Mutating a minibinder against a molluscan J domain-containing protein

Target, a J domain-containing protein from Mollusca (possibly just one domain): MENLYDILGCDQSASHERLKKAYQNLALKYHPDKNTISNTPENHEMFIKINQAWKILSDPTLRSHFDLRWRERGLTQDWPVQDNIDFAEFVPDSIEPEFFSYPCRCGGHYILEPNDLTLHLDIVCCDTCSLCVTVNYPES

Starting binder, 67 residues: SEEEFRAYLAFAEYLIERMVRLGLKRGFSEEEVYRRLENFIEQFSPEMRERLRAHLRRAVEEYLRRQ

Structure prediction before any mutation:
């Protein structure tokens, strides 16, 4: 989990307008069309990271959720989890096709919704037994 | 520390809000949501449990008001 404020070169207390200006400047700098001479994998990866950071930090709800998870991750006490599951093992939910699910041993499910996928939420709890697991997302 | 307690509590509250929304949206009754979230809450310290139970009630009420 990367610090999205660091990706935009901003402080965690930055206003929406400050974040917007930082995003616009970085997007121009790393845009594939503008950077024709050095179309490197590194510039492409940076452009993807900048856009992902803005998608989250521009939305007040997603920003709030990111801030909460980031603060919790910085604590000395780890969150109690029972397992570590790769996101590739999740399957599209049969009822809500935009959701992803993974079966729990108790007969319940671990569910990831669209906002969780955008955030790369890495802690999810079973809807039935409440035991939690970590979720591994692929890089970039 | 006090800061660490508040951060840990705030994240637990977020997980409760998420589980309430998902459970009710997927058709679980209020009674079933309370039962399942009480199981989640039991893993925490007594001090946290009281705060998390209050938050659970608020989260359920807030979801239903918006429906």
């Amino acid at each position: 989990m990367e610090n999205l404020y660091d990706i935009l070169g901003c402080d965690q207390s930055a206003s929406h307008e400050r974040l917007k200006k930082a995003y616009q400047n970085l997007a121009l700098k790393y845009h594939p069309d503008k950077n024709t001479i050095s179309n490197t994998p590194e510039n492409h990866e940076m452009f993807i990271k900048i856009n992902q950071a803005w998608k989250i930090l521009s939305d007040p709800t997603l920003r709030s959720h990111f801030d909460l998870r980031w603060r919790e991750r910085g604590l000395t006490q780890d969150w109690p989890v029972q397992d570590n599951i790769d996101f590739a093992e999740f399957v599209p939910d049969s009822i809500e096709p935009e959701f992803f699910s993974y079966p729990c041993r108790c007969g319940g499910h671990y569910i990831l919704e669209p906002n969780d996928l955008t955030l790369h939420l890495d802690i999810v709890c079973c809807d039935t037994c409440s035991l939690c697991v970590t979720v591994n997302y692929p890089e970039s | 520390s006090e800061e660490e307690f508040r951060a840990y509590l705030a994240f637990a509250e977020y997980l409760i809000e998420r589980m309430v929304r998902l459970g009710l949206k997927r058709g679980f009754s209020e009674e079933e949501v309370y039962r399942r979230l009480e199981n989640f809450i039991e893993q925490f310290s007594p001090e946290m449990r009281e705060r998390l139970r209050a938050h659970l009630r608020r989260a359920v009420e807030e979801y239903l008001r918006r429906q």

The binder's first helix lies across a target helix (H65 to L75), the following loop with W79, and strand residues I111, I123 and C125, near acidic D93, E113 and D116. Its second helix meets target D127 to S130. Below, residues numbered 65 or higher are the target's, and the rest are the binder's.

All structures and binding changes here are computed, not measured. Each mutant is built from, and compared with, the incumbent, meaning the best design so far.

1. F11->Y/Y14->L/K25->Q, all in helix 1. F11 lies among target L68, R69, E72, W79 and I123, Y14 against H65 and L68, and K25 against F99. This mutant is expected to be a weaker binder. Y11 hydrogen-bonds to D122 but leaves E72 and I123, L14 keeps only H65, and Q25 has no lasting partner. The new bond probably cannot repay the lost packing, though no mutation can be singled out.

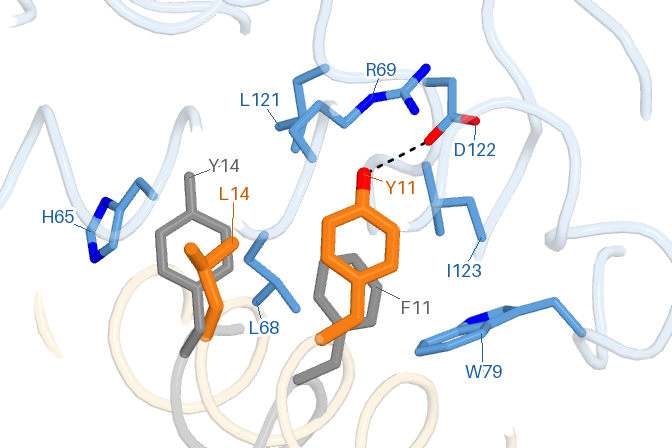
F11->Y and Y14->L near target H65, L68, W79 and D122, with old side chains gray, new ones orange and target residues blue. Throughout, dashed lines are the polar contacts of just the one model drawn; only those that persist from model to model count as bonds in the text.

2. L22->F, in helix 1, where leucine rests on target F99 and I111. The prediction is a weaker binder. F22 keeps both partners, but farther along the helix Y14 loses H65, A7 loses R71, and Y8 trades L75 for T76. The bulkier ring may nudge the whole helix out of its seat.

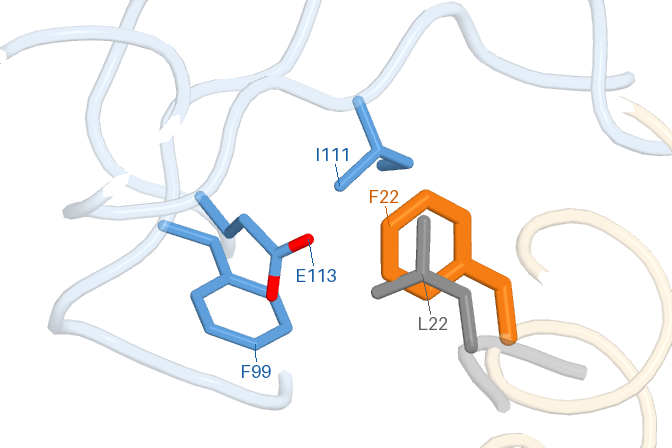
L22->F beside target F99 and I111.

3. F11->W/R26->N/R36->S. Besides F11's broad packing, this touches R26's salt bridge to target D93 and, in helix 2, R36's contacts with D127, T128 and S130. A much weaker binder is expected. The model finds no reliable placement, so new contacts are unknown. Crowding at position 11 and the loss of long, charged side chains are both plausible causes.

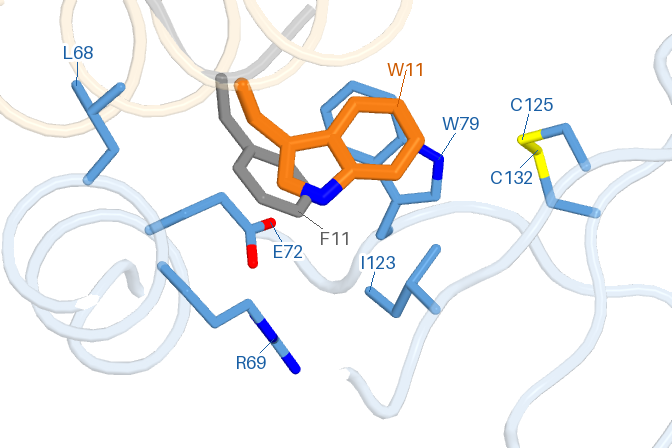
F11->W, overlaid on the incumbent's pose, among target L68, R69, E72, W79 and I123.

4. L15->I changes a helix 1 residue that leans on target W79. It is expected to make a weaker binder. I15 keeps W79 and adds C125, yet E4 and Y8 come off L75, and A7 off R71. Isoleucine branches close to the backbone, which suits a helix less well and may shift its N-terminal end.

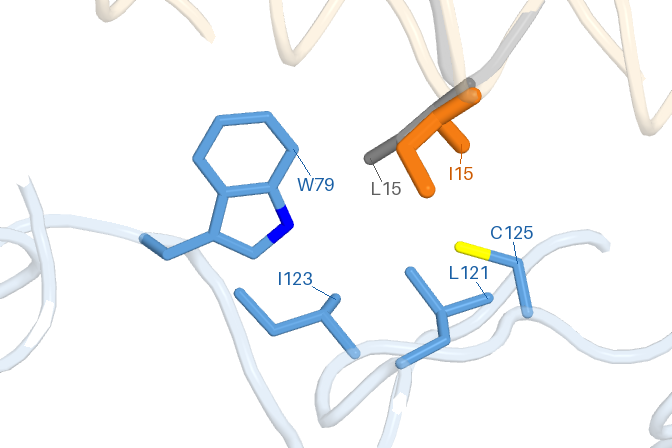
L15->I near target W79 and C125.

5. A12->F. This small helix 1 residue also sits against target W79. Here the model expects a far weaker binder and cannot settle on a bound arrangement. With only one mutation involved, the likely explanation is that a phenyl ring does not fit where a methyl group already meets the tryptophan.

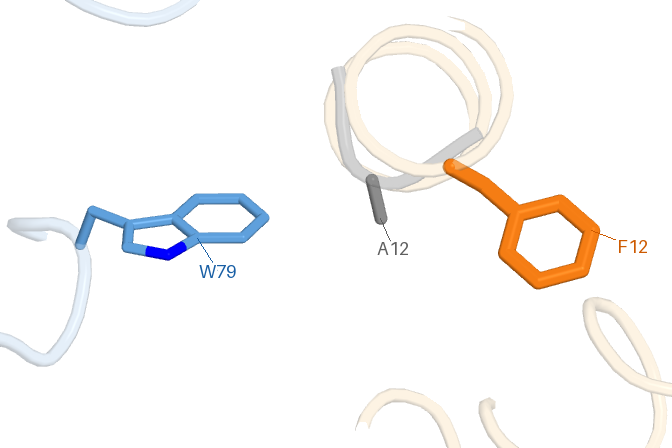
A12->F, overlaid on the incumbent's pose, beside target W79.

6. Y14->S/L22->F/F28->L. Y14 covers target H65 and L68, L22 meets F99 and I111, and F28, in the loop between the helices, only grazes D127. The result is expected to be a much weaker binder, with no dependable docking. L22->F was already unfavorable alone, and stripping the ring from position 14 may compound that.

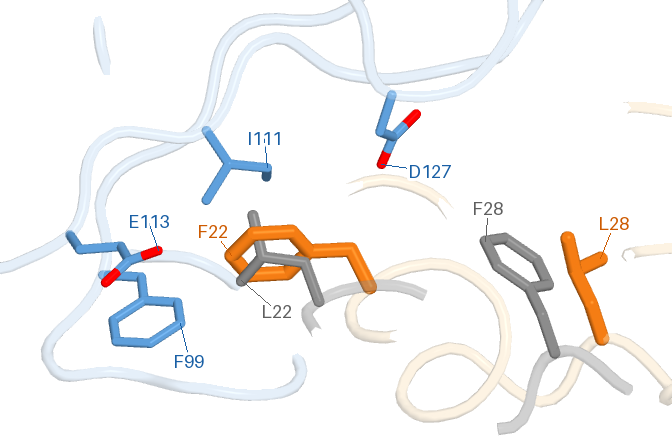
L22->F and F28->L with target F99, I111 and D127.

7. F40->L, in helix 2, replaces a ring that rests on target S130. The mutant comes out as a weaker predicted binder. L40 touches C125 instead, while F11 picks up L121, L15 picks up I123, and Q43 reaches P80. These gains do not explain the drop, although leucine may fill the space less completely.

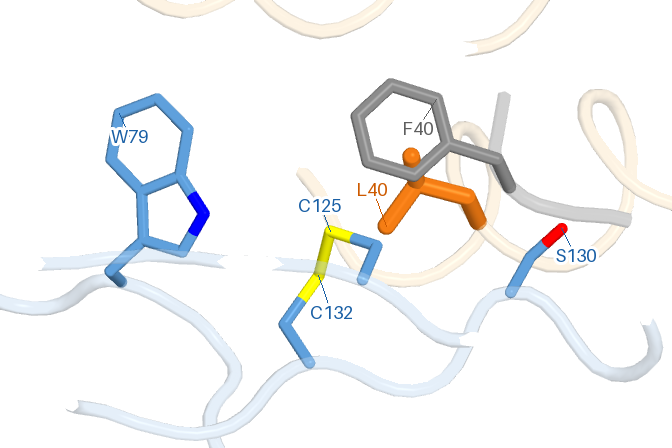
F40->L near target W79, C125 and S130.

8. Y8->W/F11->Y/F40->L. Helix 1's Y8 lies on target L75 and W79, F11 spans the patch from L68 to I123, and F40 meets S130. Together they are expected to give a weaker binder. W8 hydrogen-bonds to the Q77 backbone and keeps W79, which L40 also touches. Y11 bonds to D122 and the I123 backbone but abandons L68, R69, E72 and W79. As in mutant 1, the hydroxyl seems to draw the ring toward polar partners at a cost in packing, though F40->L could also account for the decline.

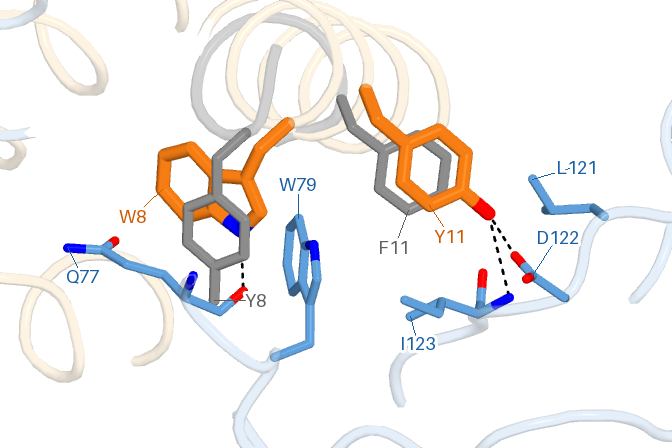
F11->Y and Y8->W with target Q77, W79, D122 and I123, the old binder overlaid on the new pose.

9. E3->L, near the start of helix 1, where glutamate just brushes target R71. Expect a weaker binder from this one. L3 reaches L75, but E4 and Y8 lose it, and A7 moves from R71 to E72. The leucine apparently displaces existing packing, and it also removes a negative charge near R71.

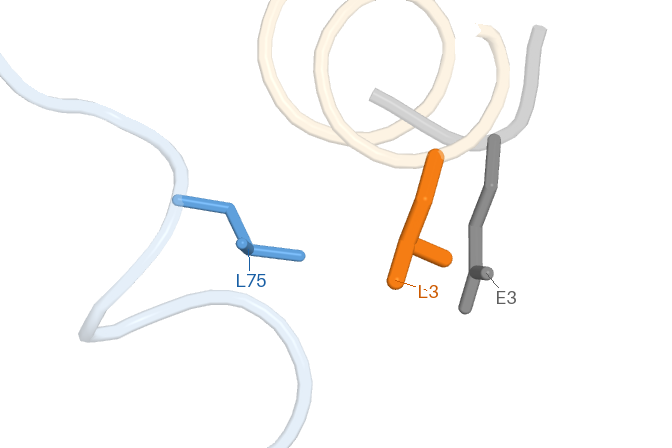
E3->L beside target L75.

10. Y8->R/L22->Y/N39->E. Y8 contacts target L75 and W79, L22 contacts F99 and I111, and N39 in helix 2 hardly reaches S130. This combination is predicted to be a far weaker binder, and no convincing complex emerges. A ring at position 22 is suspect after mutant 2, but this result alone cannot separate the mutations.

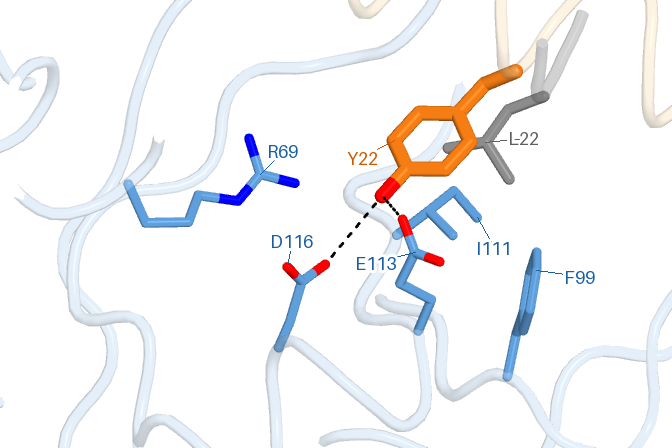
L22->Y among target F99, I111 and E113.

11. F28->W alters the loop residue that skims target D127. A weaker binder is the expectation. W28 now packs against D127 and Y8 bonds to the W79 backbone, but A7 loses R71, Y8 loses L75 and F11 loses E72. Extra bulk in the loop may tilt helix 1 for little return, since aspartate offers a large ring little hydrophobic surface.

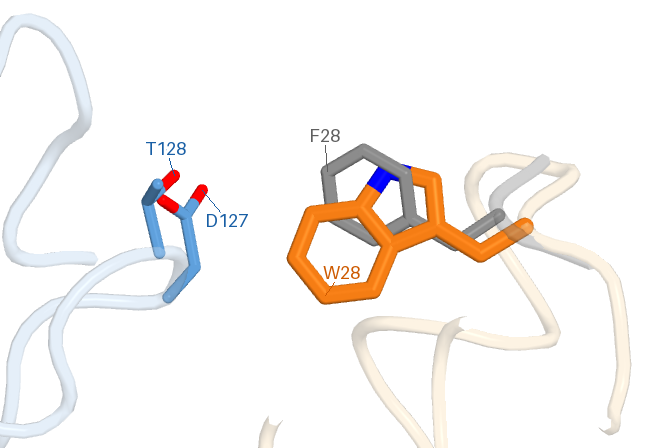
F28->W near target D127 and T128.

12. R6->L/Y14->E/R21->E, all in helix 1. R6 is marginally in touch with target R71, Y14 packs against H65 and L68, and R21 pairs with E113. The mutant is expected to be a much weaker binder, without a trustworthy pose. Its added negative charge would face E113 and D116, so repulsion is a reasonable guess, as is the missing tyrosine ring.

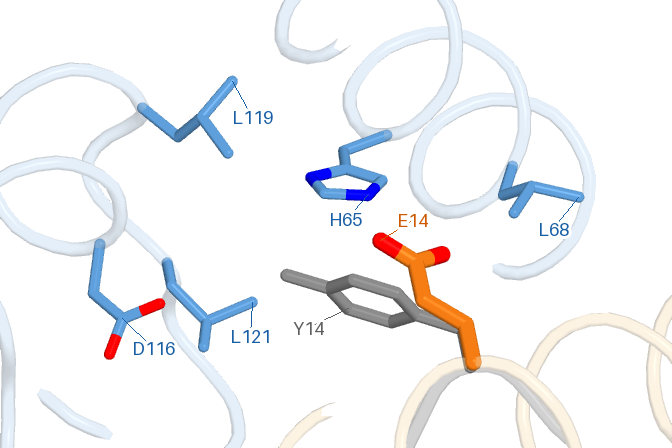
Y14->E, overlaid on the incumbent's pose, near target H65, L68 and D116.

13. Y8->R on its own, replacing the ring on target L75 and W79. This is expected to be a stronger binder, and it becomes the incumbent. R8 retains both contacts and adds a salt bridge to E72 and a hydrogen bond to the Q77 backbone. F40 gains W79 as A12 loses it. Arginine probably suits this spot because its long stem packs while its charged tip reaches polar partners. Mutant 10's decline therefore likely involved its other mutations.

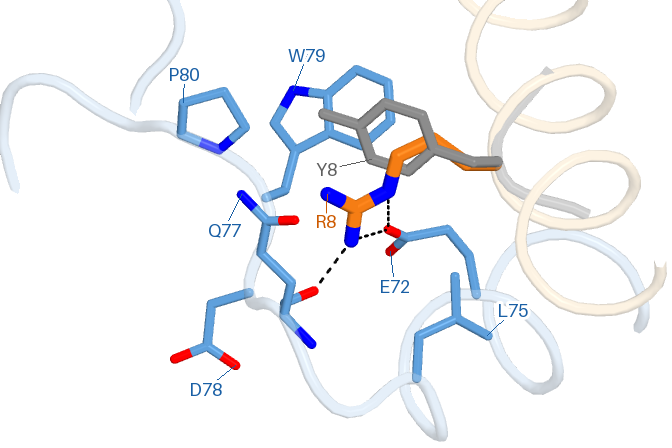
Y8->R among target E72, L75, Q77 and W79.

14. E4->A/R6->E/K25->R, along helix 1. E4 lies on target L75, R6 grazes R71, and K25 in this incumbent forms a salt bridge with E96. Again a stronger binder is expected, and all three mutations carry forward. A4 keeps L75, R25 keeps E96, and E6 has no persistent contact. R8 adds packing on E72 and a hydrogen bond to T76 while leaving L75; A7 gains E72, and Y14 loses L68. Better seating of R8 may help, but the credit cannot be divided.

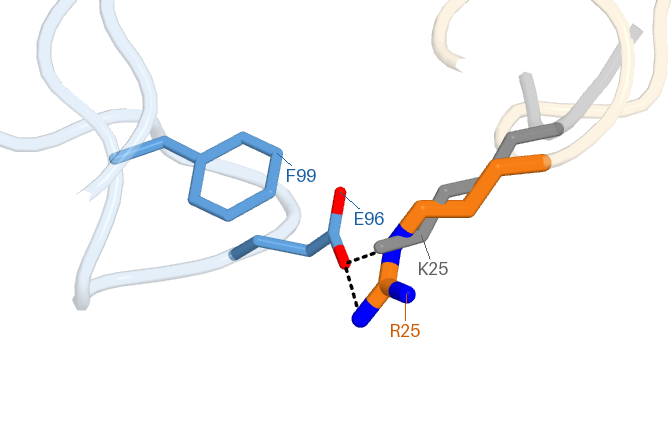
K25->R near target E96 and F99.

15. M19->Q/G23->N/F28->V. In helix 1, M19 rests on target C125 and G23 has no regular partner, while loop residue F28 skims D127. The model predicts a stronger binder, making this the new incumbent. Q19 hydrogen-bonds to the backbone of C125 and C126, N23 lightly touches D127, and V28 stays clear. An amide satisfying exposed backbone groups is the most visible explanation, although Q19 is never tested alone.

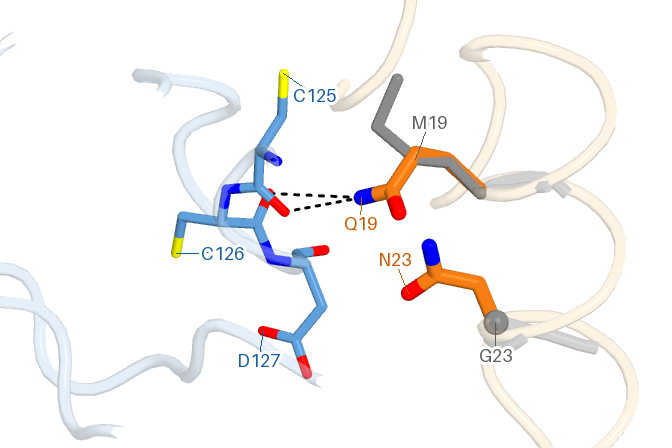
M19->Q and G23->N beside target C125, C126 and D127.

16. E6->R/R8->Y/R25->A. Here E6 is just within reach of target R71, R8 engages E72, T76, Q77 and W79, and R25 meets E96 and F99. A far weaker binder is expected, so the incumbent stays. Y8 keeps W79 and bonds to the D78 backbone, but R6 and A25 hold nothing steadily, and A7 and F11 both lose E72. Removing salt bridges at both ends of the helix is the likely cost, consistent with mutant 13.

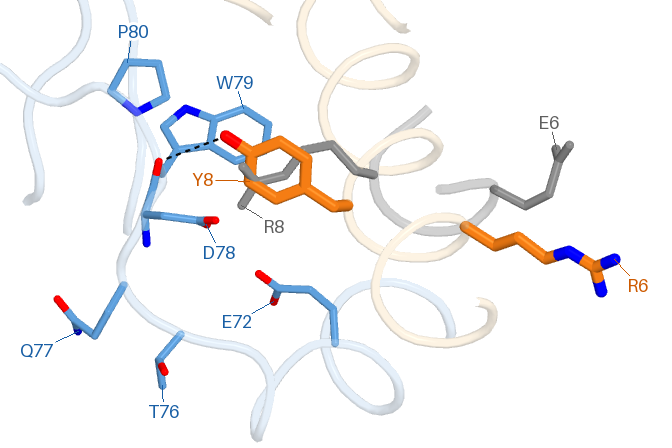
R8->Y and E6->R with target E72, T76, D78 and W79.

17. A4->E/R8->K/R18->K. A4 touches target L75, and R8 holds its network around E72. R18, midway along helix 1, pairs with D116, packs against L121 and bonds to the I111 backbone. The mutant is expected to be a weaker binder. E4 keeps L75, and K18 preserves the arginine's contacts while adding a salt bridge to E113, but K8 retains only W79. That points tentatively to position 8, where lysine's single amino group may not replace arginine's broad hydrogen-bonding tip.

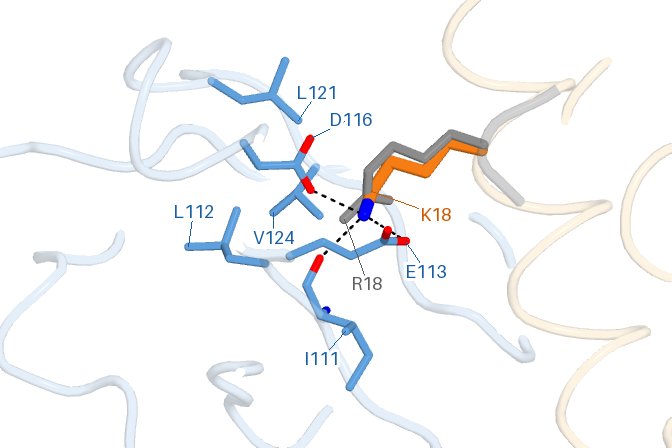
R18->K among target I111, E113, D116 and L121.

18. Y14->Q/R18->H/F40->W. Y14 sits on target H65, R18 ties down I111, D116 and L121, and F40 lies against W79, C125 and S130. The expected outcome is a much weaker binder. Q14 moves to E72, H18 merely grazes R69 and E113, W40 loses C125, and A4 and A7 shed contacts with the target helix. Short, mostly neutral histidine probably cannot replace the D116 anchor, though the other mutations may contribute.

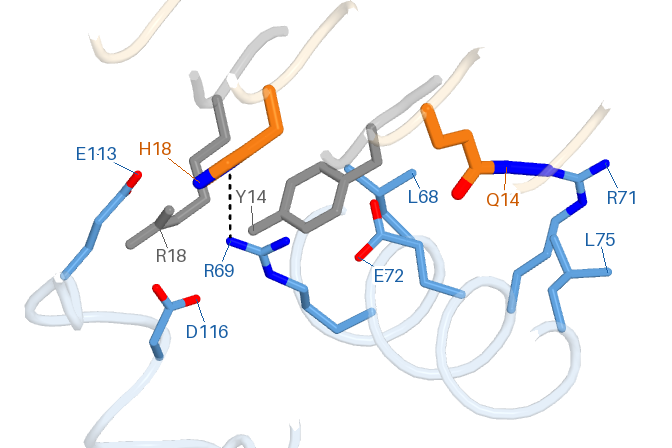
R18->H and Y14->Q with target R69, E72, E113 and D116.

The best design overall is mutant 15, carrying E4->A/R6->E/Y8->R/M19->Q/G23->N/K25->R/F28->V. It is expected to be a far stronger binder than the start, and its interface is modelled with confidence.

Final sequence: SEEAFEARLAFAEYLIERQVRLNLRRGVSEEEVYRRLENFIEQFSPEMRERLRAHLRRAVEEYLRRQ

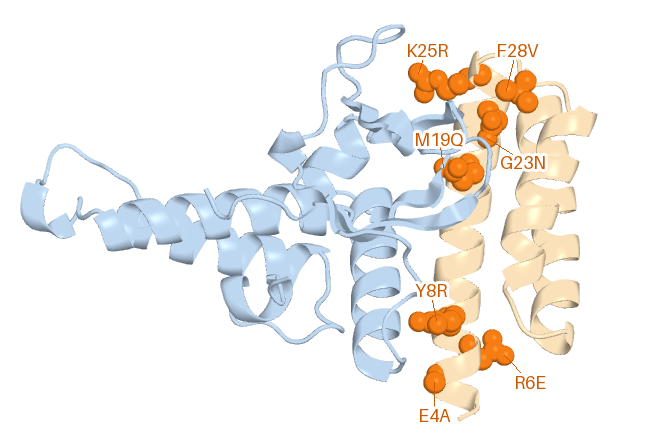
The final complex, with the target pale blue, the binder pale orange and side chains that differ from the start as orange spheres.

For this target, the predictions favor a hydrophobic center on helix 1 flanked by long, positive side chains. F11 and L15 pack around target W79, supported by F40 and F44, while Y14 covers H65 and L22 meets I111. Small A4 and A7 lie against the target helix. Arginine at binder position 8, reaching E72 and the T76 to Q77 loop, is the only gain shown by a single mutation. R18 pairs with target D116, R25 with E96, and R26 with D93 and E96, while E3 pairs with R71. Target backbone groups provide further anchors: C125 and C126 for the amide of Q19, and D127 for R36.

The predictions disfavor large rings at binder positions 12 and 22, tryptophan at 28, isoleucine at 15, and leucine at 3 or 40. Replacing F11 or Y14, or taking positive charge away from the acidic patches, also looks risky, though that evidence comes from combined mutations. A new local contact often fails to pay off when helix 1 loses its packing elsewhere.